The target is 6,7-dimethyl-8-ribityllumazine synthase from Photobacterium phosphoreum, an enzyme of riboflavin biosynthesis.

Target sequence: MKVIEGAIVAPNAKVAIVIARFNSFINESLLSGALDTLKRQGQVSYDNITIIRCPGAYELPLVAQLTAKSDRYDAIIALGSVIRGGTHFEYVASECNKGLAQVALDYNIPVAFGVLTVDYLEQAIERAGTKAGNKGAEAALMLLEMVNILAQVES

Starting nanobody (VHH): QLQLVESGGGLVQAGGSLRLSCTASGSTEVMGWFRQGPGKEREFVAYIMVRSGNTYYADSVKGRFTISRDNAKNTLYLQMNSLKSEDTAVYYCAAVVSRYGGEDVWGKGTRVTVSS

In silico complex, binder last:
């Protein structure tokens, strides 16, 4: 029996972080968590990290697609937050989730989903490095494991 | 248009204390402090929910920093005790006017330098 598992150390990984500006009060904390995880646990050099900013979560799939298409990166982290405030909430959350998943499948690149979808700003604060972990850090950790899994699967 | 003005930064010896202030020109739902050290990305320090008074802290400052607000003066405070050299940063006040998020407002920052 052969078991393939991914470590989280990936020092040579070239990581793109695509981050939404809308709700930057939250998204900056997500970014901080992701960067900390990449450096401390993944041992990823800051020279191998590229930050790409866009207006909002709705734009994340397009930016991620073009980032993947450039073939310059091993992995993508998408960061953002979508907070319920009307019917637009459902469109943004749905399009973001489906689009990012499609990029991963179309380009065979791990795309970690670090986008919060919550009802209120305080719920996002709780998941952005305070009471309930940091969604950006969690996404980075899953990404590091996926990079190592895919390297083994593809070899 | 909401404006935030920070004050209280300066030079302090390790182990010392400083109190930062941030005055808001209008109503807010959430206020907080962020900081950016040399060669680092901006990181959150503390949040306060204006209505409930609930507070949230980064692990690196818990037990040393206290966020508070004077409702009458619409002023946010950050009491920083037991300061360390790694607390050296530009500290930014930030606020959001809606509990549903949206466009946030940032101050210009106030510099804190902790000497060893």
């Amino acid at each position: 029996m052969k078991v393939i598992e991914g470590a989280i150390v990936a020092p040579n990984a070239k990581v793109a972080i695509v981050i939404a500006r809308f709700n930057s009060f939250i998204n900056e904390s997500l970014l901080s968590g992701a960067l900390d995880t990449l450096k401390r646990q993944g041992q990823v050099s800051y020279d191998n990290i590229t930050i790409i900013r866009c207006p909002g979560a709705y734009e994340l799939p397009l930016v991620a697609q073009l980032t993947a298409k450039s073939d310059r990166y091993d992995a993508i982290i998408a960061l953002g937050s979508v907070i319920r405030g009307g019917t637009h909430f459902e469109y943004v959350a749905s399009e973001c989730n489906k689009g990012l998943a499609q990029v991963a499948l179309d380009y065979n690149i791990p795309v970690a989903f670090g986008v919060l979808t919550v009802d209120y700003l305080e719920q996002a604060i709780e998941r952005a490095g305070t009471k309930a972990g940091n969604k950006g850090a969690e996404a980075a950790l899953m990404l590091l494991e996926m990079v190592n899994i895919l390297a083994q699967v593809e070899s | 248009q909401l404006q935030l003005v920070e004050s209280g930064g300066g030079l302090v010896q390790a182990g010392g204390s400083l109190r930062l202030s941030c005055t808001a020109s209008g109503s807010t739902e959430v206020m907080g402090w962020f900081r950016q050290g040399p060669g680092k990305e901006r990181e959150f320090v503390a949040y306060i929910m204006v209505r409930s008074g609930n507070t949230y802290y980064a692990d690196s400052v818990k037990g040393r920093f206290t966020i508070s607000r004077d409702n009458a003066k619409n002023t946010l405070y950050l009491q920083m005790n037991s300061l360390k050299s790694e607390d050296t940063a530009v500290y930014y006040c930030a606020a959001v006017v809606s509990r549903y998020g949206g466009e946030d407002v940032w101050g210009k920052g106030t510099r804190v330098t902790v000497s060893s």

The site spans target residues R21 to L35, L121 to K131, and I83 to G85. Initially, binder V30, F34, Y47, A94 and V96 gather around target F25, while binder M49, N54 and Y56 meet target E122.

Nothing here comes from a binding experiment, as structures and outcomes alike are predictions. Numbering is sequential along each chain and follows no antibody scheme. Every mutation is in the binder, and each mutant is compared with the parent sequence, meaning the best design up to that point.

## Mutant 1: M49R, N54Y, G102E

M49 rests against target E122, N54 hydrogen-bonds to that glutamate, and the G102 backbone bonds to target N23. Replacing all three is predicted to be strongly deleterious. No reliable binding pose emerges, so there are no contacts to explain the loss.

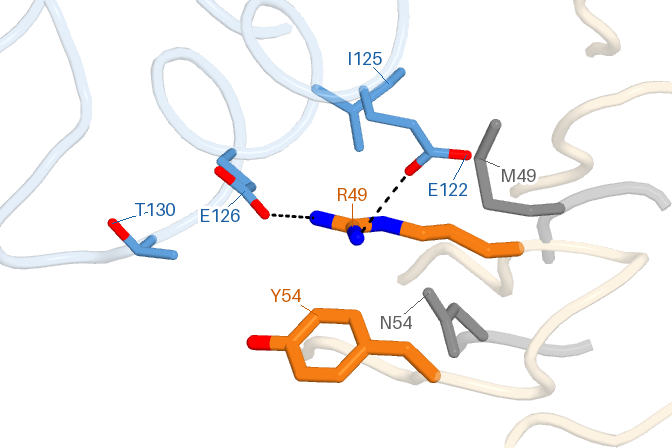
M49R and N54Y near target E122, I125, E126 and T130, with old side chains gray, new ones orange and target residues blue. Throughout, dashed lines are the polar contacts of just the one model drawn; a bond that most other predictions lack is treated as absent in the text.

## Mutant 2: V30R, Y56V, G102I

V30 touches target F25, L121 and I125. Y56 bonds to target E122 and lies across I125, E126, T130 and K131, while G102 holds target N23. Predicted affinity is much lower, and again the nanobody cannot be placed with confidence. Arginine plausibly suits the hydrophobic surroundings of position 30 poorly, but its effect is not isolated.

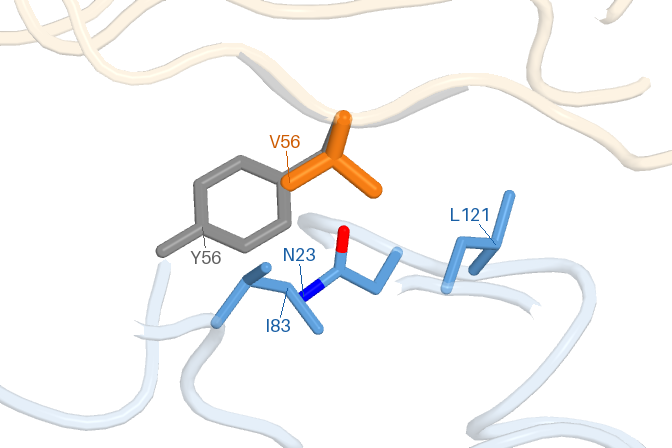
Y56V, with the old binder overlaid on the new pose beside target N23, I83 and L121.

## Mutant 3: M31Y

M31 only grazes target F25. The mutation is predicted to be neutral and is not kept. Tyrosine makes equally marginal contact, suggesting that the ring adds little to the interface.

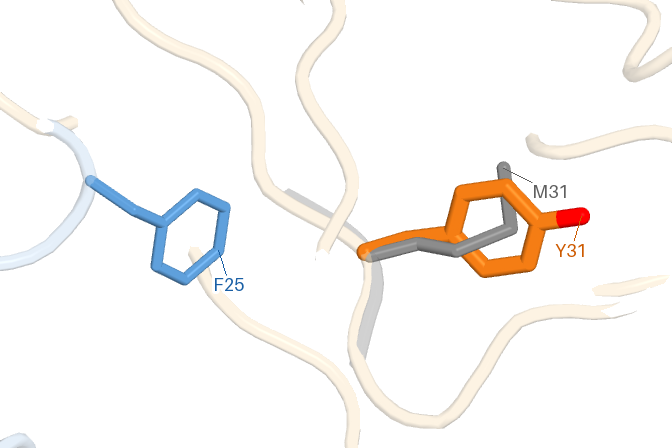
M31Y beside target F25.

## Mutant 4: Y56W

Y56 links target E122 to the surface running from I125 to K131. Tryptophan is predicted to be beneficial, and it enters the parent sequence. It gives up the E122 bond for one to the backbone of target G129, and lies against G129, T130 and K131. The indole probably suits this loop because it combines a broad face with an NH that can donate to a backbone carbonyl.

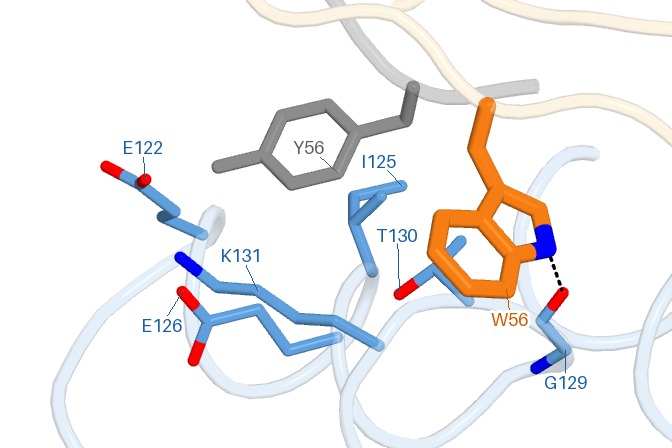
Y56W with target E122, I125, E126 and G129 to K131.

## Mutant 5: W56Y, V96I, D104G

W56 sits on the target's G129 loop, and V96 touches target F25 and L121. D104 contacts target N23 and F25 and bonds to the backbone of S24 and F25. This mutant is expected to be a much weaker binder.

Y56 recovers its E122 bond and I96 adds target I26, but G104 merely brushes S24. Undoing the tryptophan likely costs something, as may removing a carboxylate that can accept backbone hydrogen bonds at the start of a target helix.

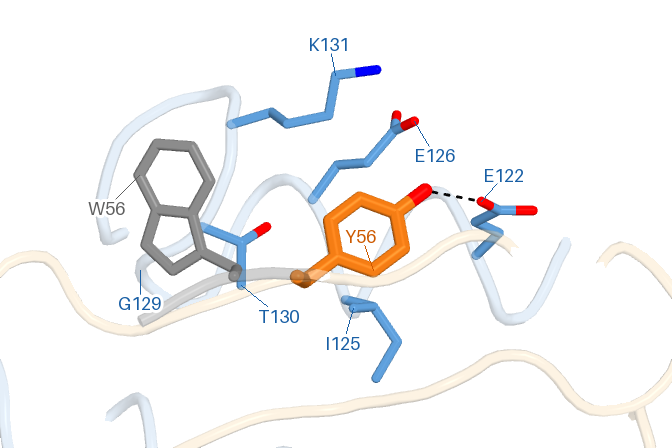
W56Y among target E122, I125, E126 and G129 to K131.

## Mutant 6: W56Y, V97P, E103T

W56 bonds to target G129, V97 has no consistent target contact, and E103 skims target F22. The combination is predicted to be severely damaging.

Y56 bonds to target E122 and E126, while neither P97 nor T103 steadily engages the target. Beyond the loss of tryptophan, proline may distort the base of the binder's CDR3 loop, which would fit binder Y100 losing contact with target G85.

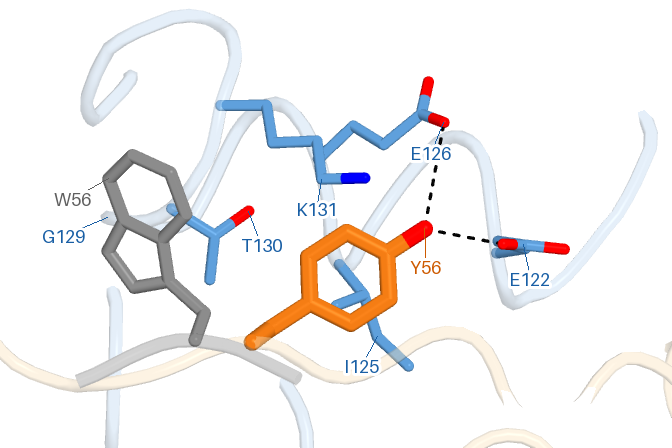
W56Y alongside target E122, I125, E126 and G129 to K131.

## Mutant 7: G102H

G102 uses its backbone to hydrogen-bond with target N23, including main chain to main chain. With histidine, predicted affinity is lower. Those bonds disappear, and H102 only grazes target N23 and G85. Glycine's small size or conformational freedom probably permits the close approach.

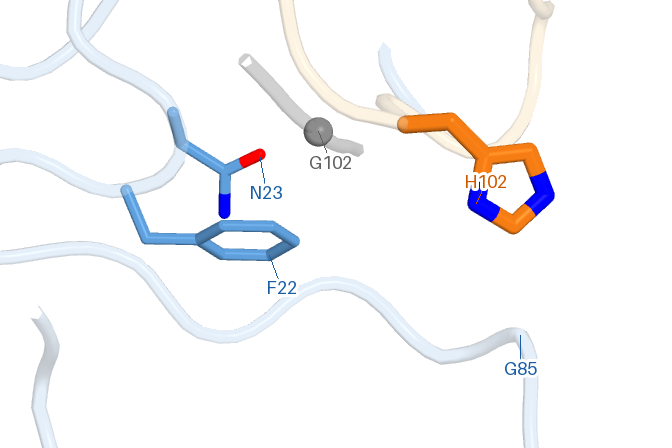
G102H near target F22, N23 and G85.

## Mutant 8: E29Y, W56Y, D104N

E29 leans on target L121, W56 covers the target's G129 loop, and D104 holds the backbone of target S24 and F25. The result is a poorer predicted binder.

Y29 keeps L121 and adds a bond to target E122, and Y56 touches target I125 and G129. N104 bonds to S24 but lacks the backbone bonds, perhaps because a neutral amide is a weaker acceptor than a carboxylate. Its effect cannot be separated from the accompanying mutations.

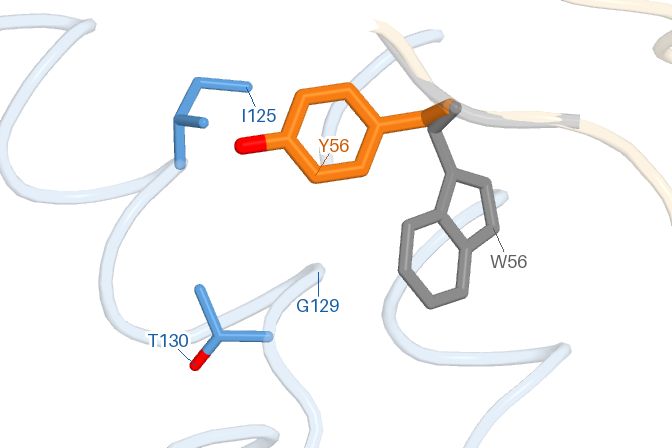
W56Y by target I125, G129 and T130, with the old binder superimposed on the new pose.

## Mutant 9: V96I, Y100S, E103D

V96 contacts target F25 and L121, Y100 rests on target G85, and E103 lightly touches target F22. Together the mutations are predicted to be advantageous, and all three join W56 in the parent sequence.

I96 keeps valine's contacts and reaches target I26. S100 skims target I83 to G85, and D103 grazes target R21 and F22. Elsewhere, binder W56 loses its G129 bond and gains target I125. Fuller hydrophobic packing by isoleucine is a plausible explanation, though it is never tested alone and does not rescue mutant 5.

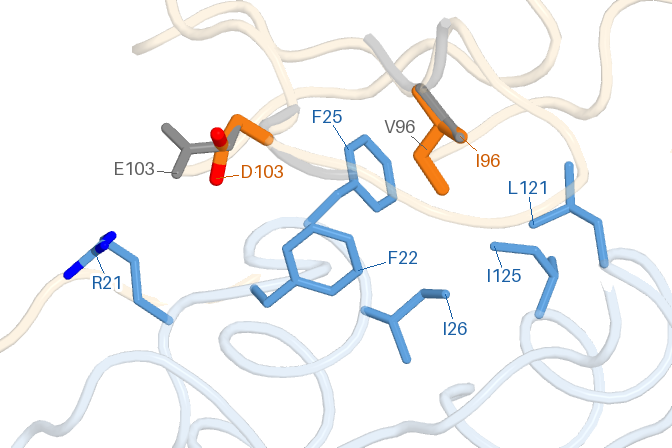
V96I and E103D with target R21, F22, F25, I26, L121 and I125.

## Mutant 10: G101T, G102L, D103Q

G101 brushes target F22, N23 and I83, G102 bonds to N23, and D103 lies near target R21 and F22. This set is predicted to be deleterious.

T101 and L102 both bond to N23 through their backbones, and leucine contacts target I83 and L121. Q103 just reaches N23. However, the bond between the two main chains is gone, as with G102H, suggesting that extra packing does not make up for altered loop geometry.

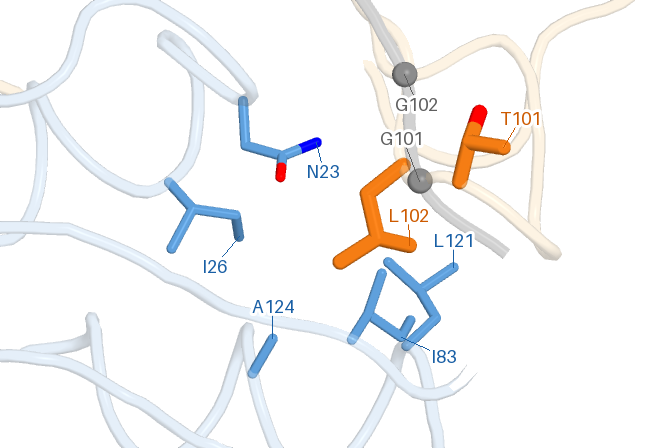
G102L and G101T near target N23, I26, I83, L121 and A124, with the old binder overlaid on the new pose.

## Mutant 11: M49Y

M49 now lies against target E122 and I125. Tyrosine is predicted to be tolerated, with no clear gain, so the parent sequence keeps methionine. The ring touches the same residues, and either side chain apparently covers this patch adequately.

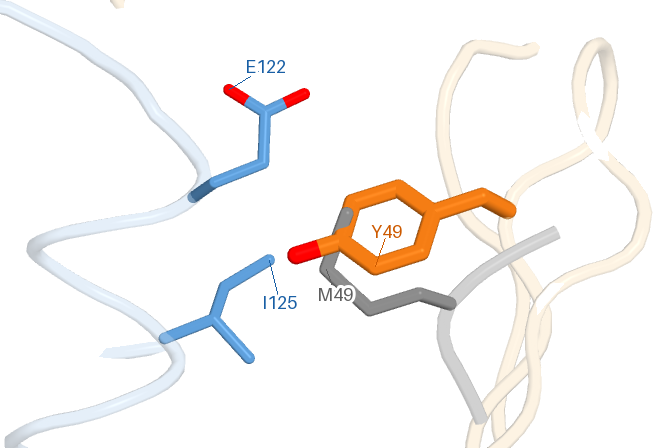
M49Y beside target E122 and I125.

## Mutant 12: M49L, W56Y, D104N

M49 contacts target E122 and I125, W56 also touches I125, and D104 bonds to the backbone of target S24 and F25. Predicted affinity is far lower.

The nanobody shifts position. L49 and Y56 retain I125, but L49 leaves E122. N104 bonds to S24 and touches F25, again without the backbone bonds. That recurring loss implicates D104N, although other mutations always accompany it.

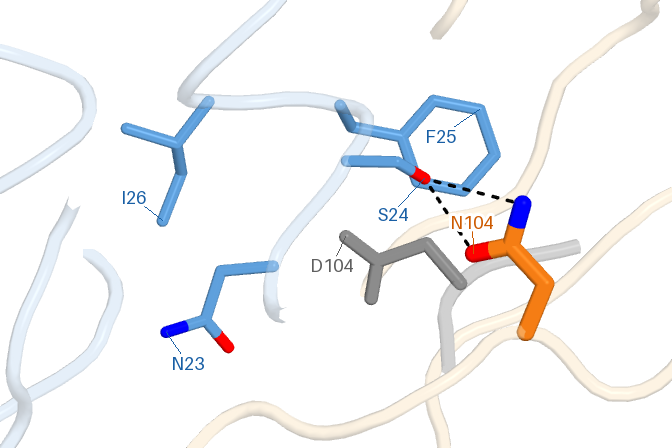
D104N with target N23, S24, F25 and I26.

## Mutant 13: E29F, Y47H, M49Y

E29 touches target L121, and M49 meets target E122 and I125. Y47 contacts target F25 and I125 and bonds to the backbone of I125 and G129. This mutant is expected to be a stronger binder and becomes the parent sequence.

F29 has no lasting target contact, H47 keeps only F25, and Y49 matches methionine's contacts. Binder W56 trades target I125 for T130, while binder I96 picks up I125. Since M49Y alone is neutral, the gain presumably involves E29F or Y47H. The smaller histidine may let its neighbors settle, but the contacts offer no clear explanation.

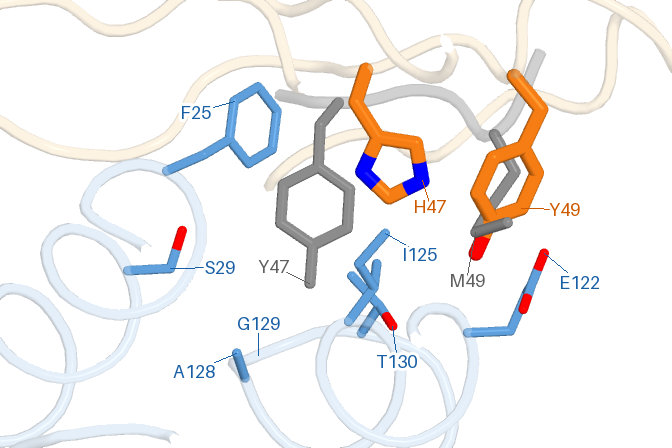
Y47H and M49Y with target F25, S29, E122, I125 and A128 to T130.

## Mutant 14: A95W

A95 makes only glancing contact with target F25. Tryptophan gives a far poorer predicted binder and is discarded. It engages F25 no further, while binder Y49 and I96 lose target I125 and W56 loses target K131. The bulk probably disturbs the nanobody's own packing.

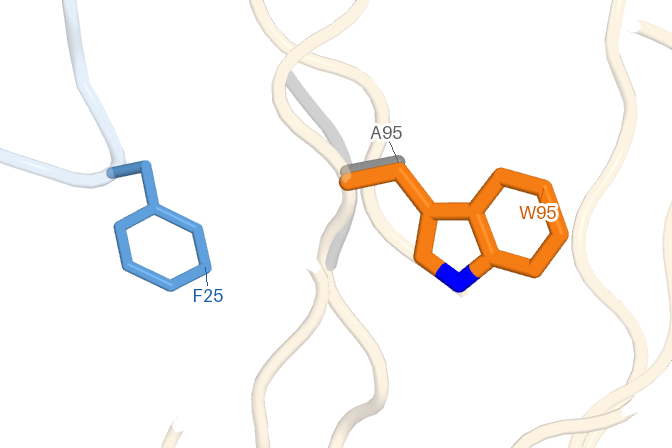
A95W beside target F25.

## The resulting design

Mutant 13 is the best overall, with predicted affinity far higher than at the start. It carries E29F, Y47H, M49Y, Y56W, V96I, Y100S and E103D.

Final sequence: QLQLVESGGGLVQAGGSLRLSCTASGSTFVMGWFRQGPGKEREFVAHIYVRSGNTWYADSVKGRFTISRDNAKNTLYLQMNSLKSEDTAVYYCAAIVSRSGGDDVWGKGTRVTVSS

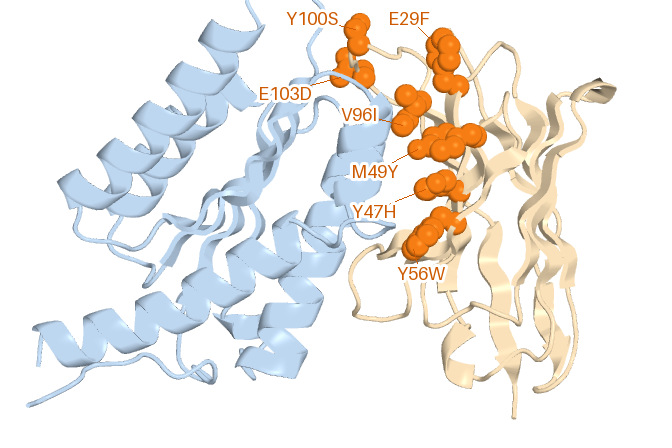
The final complex, with the target pale blue, the binder pale orange and side chains that differ from the start as orange spheres.

The predictions favor a largely hydrophobic cradle for target F25, formed by binder V30, F34, H47, A94 and I96, with I96 extending to target L121 and I125. Beside it, position 49 accepts methionine or tyrosine. Position 56 prefers tryptophan against target T130 and K131, the only gain traced to a single mutation.

On the polar side, they favor glycine at binder position 102 for backbone pairing with target N23, and apparently aspartate at 104 for the backbone of target S24 and F25. Binder W106 also bonds to S24, and binder R99 and D103 form salt bridges with target E122 and R21 respectively, though their individual value is untested.

The predictions argue against bulky side chains at binder positions 95 and 102. Less certainly, because the evidence comes from combined mutations, they also discourage replacing D104, or placing arginine at 30 or proline at 97.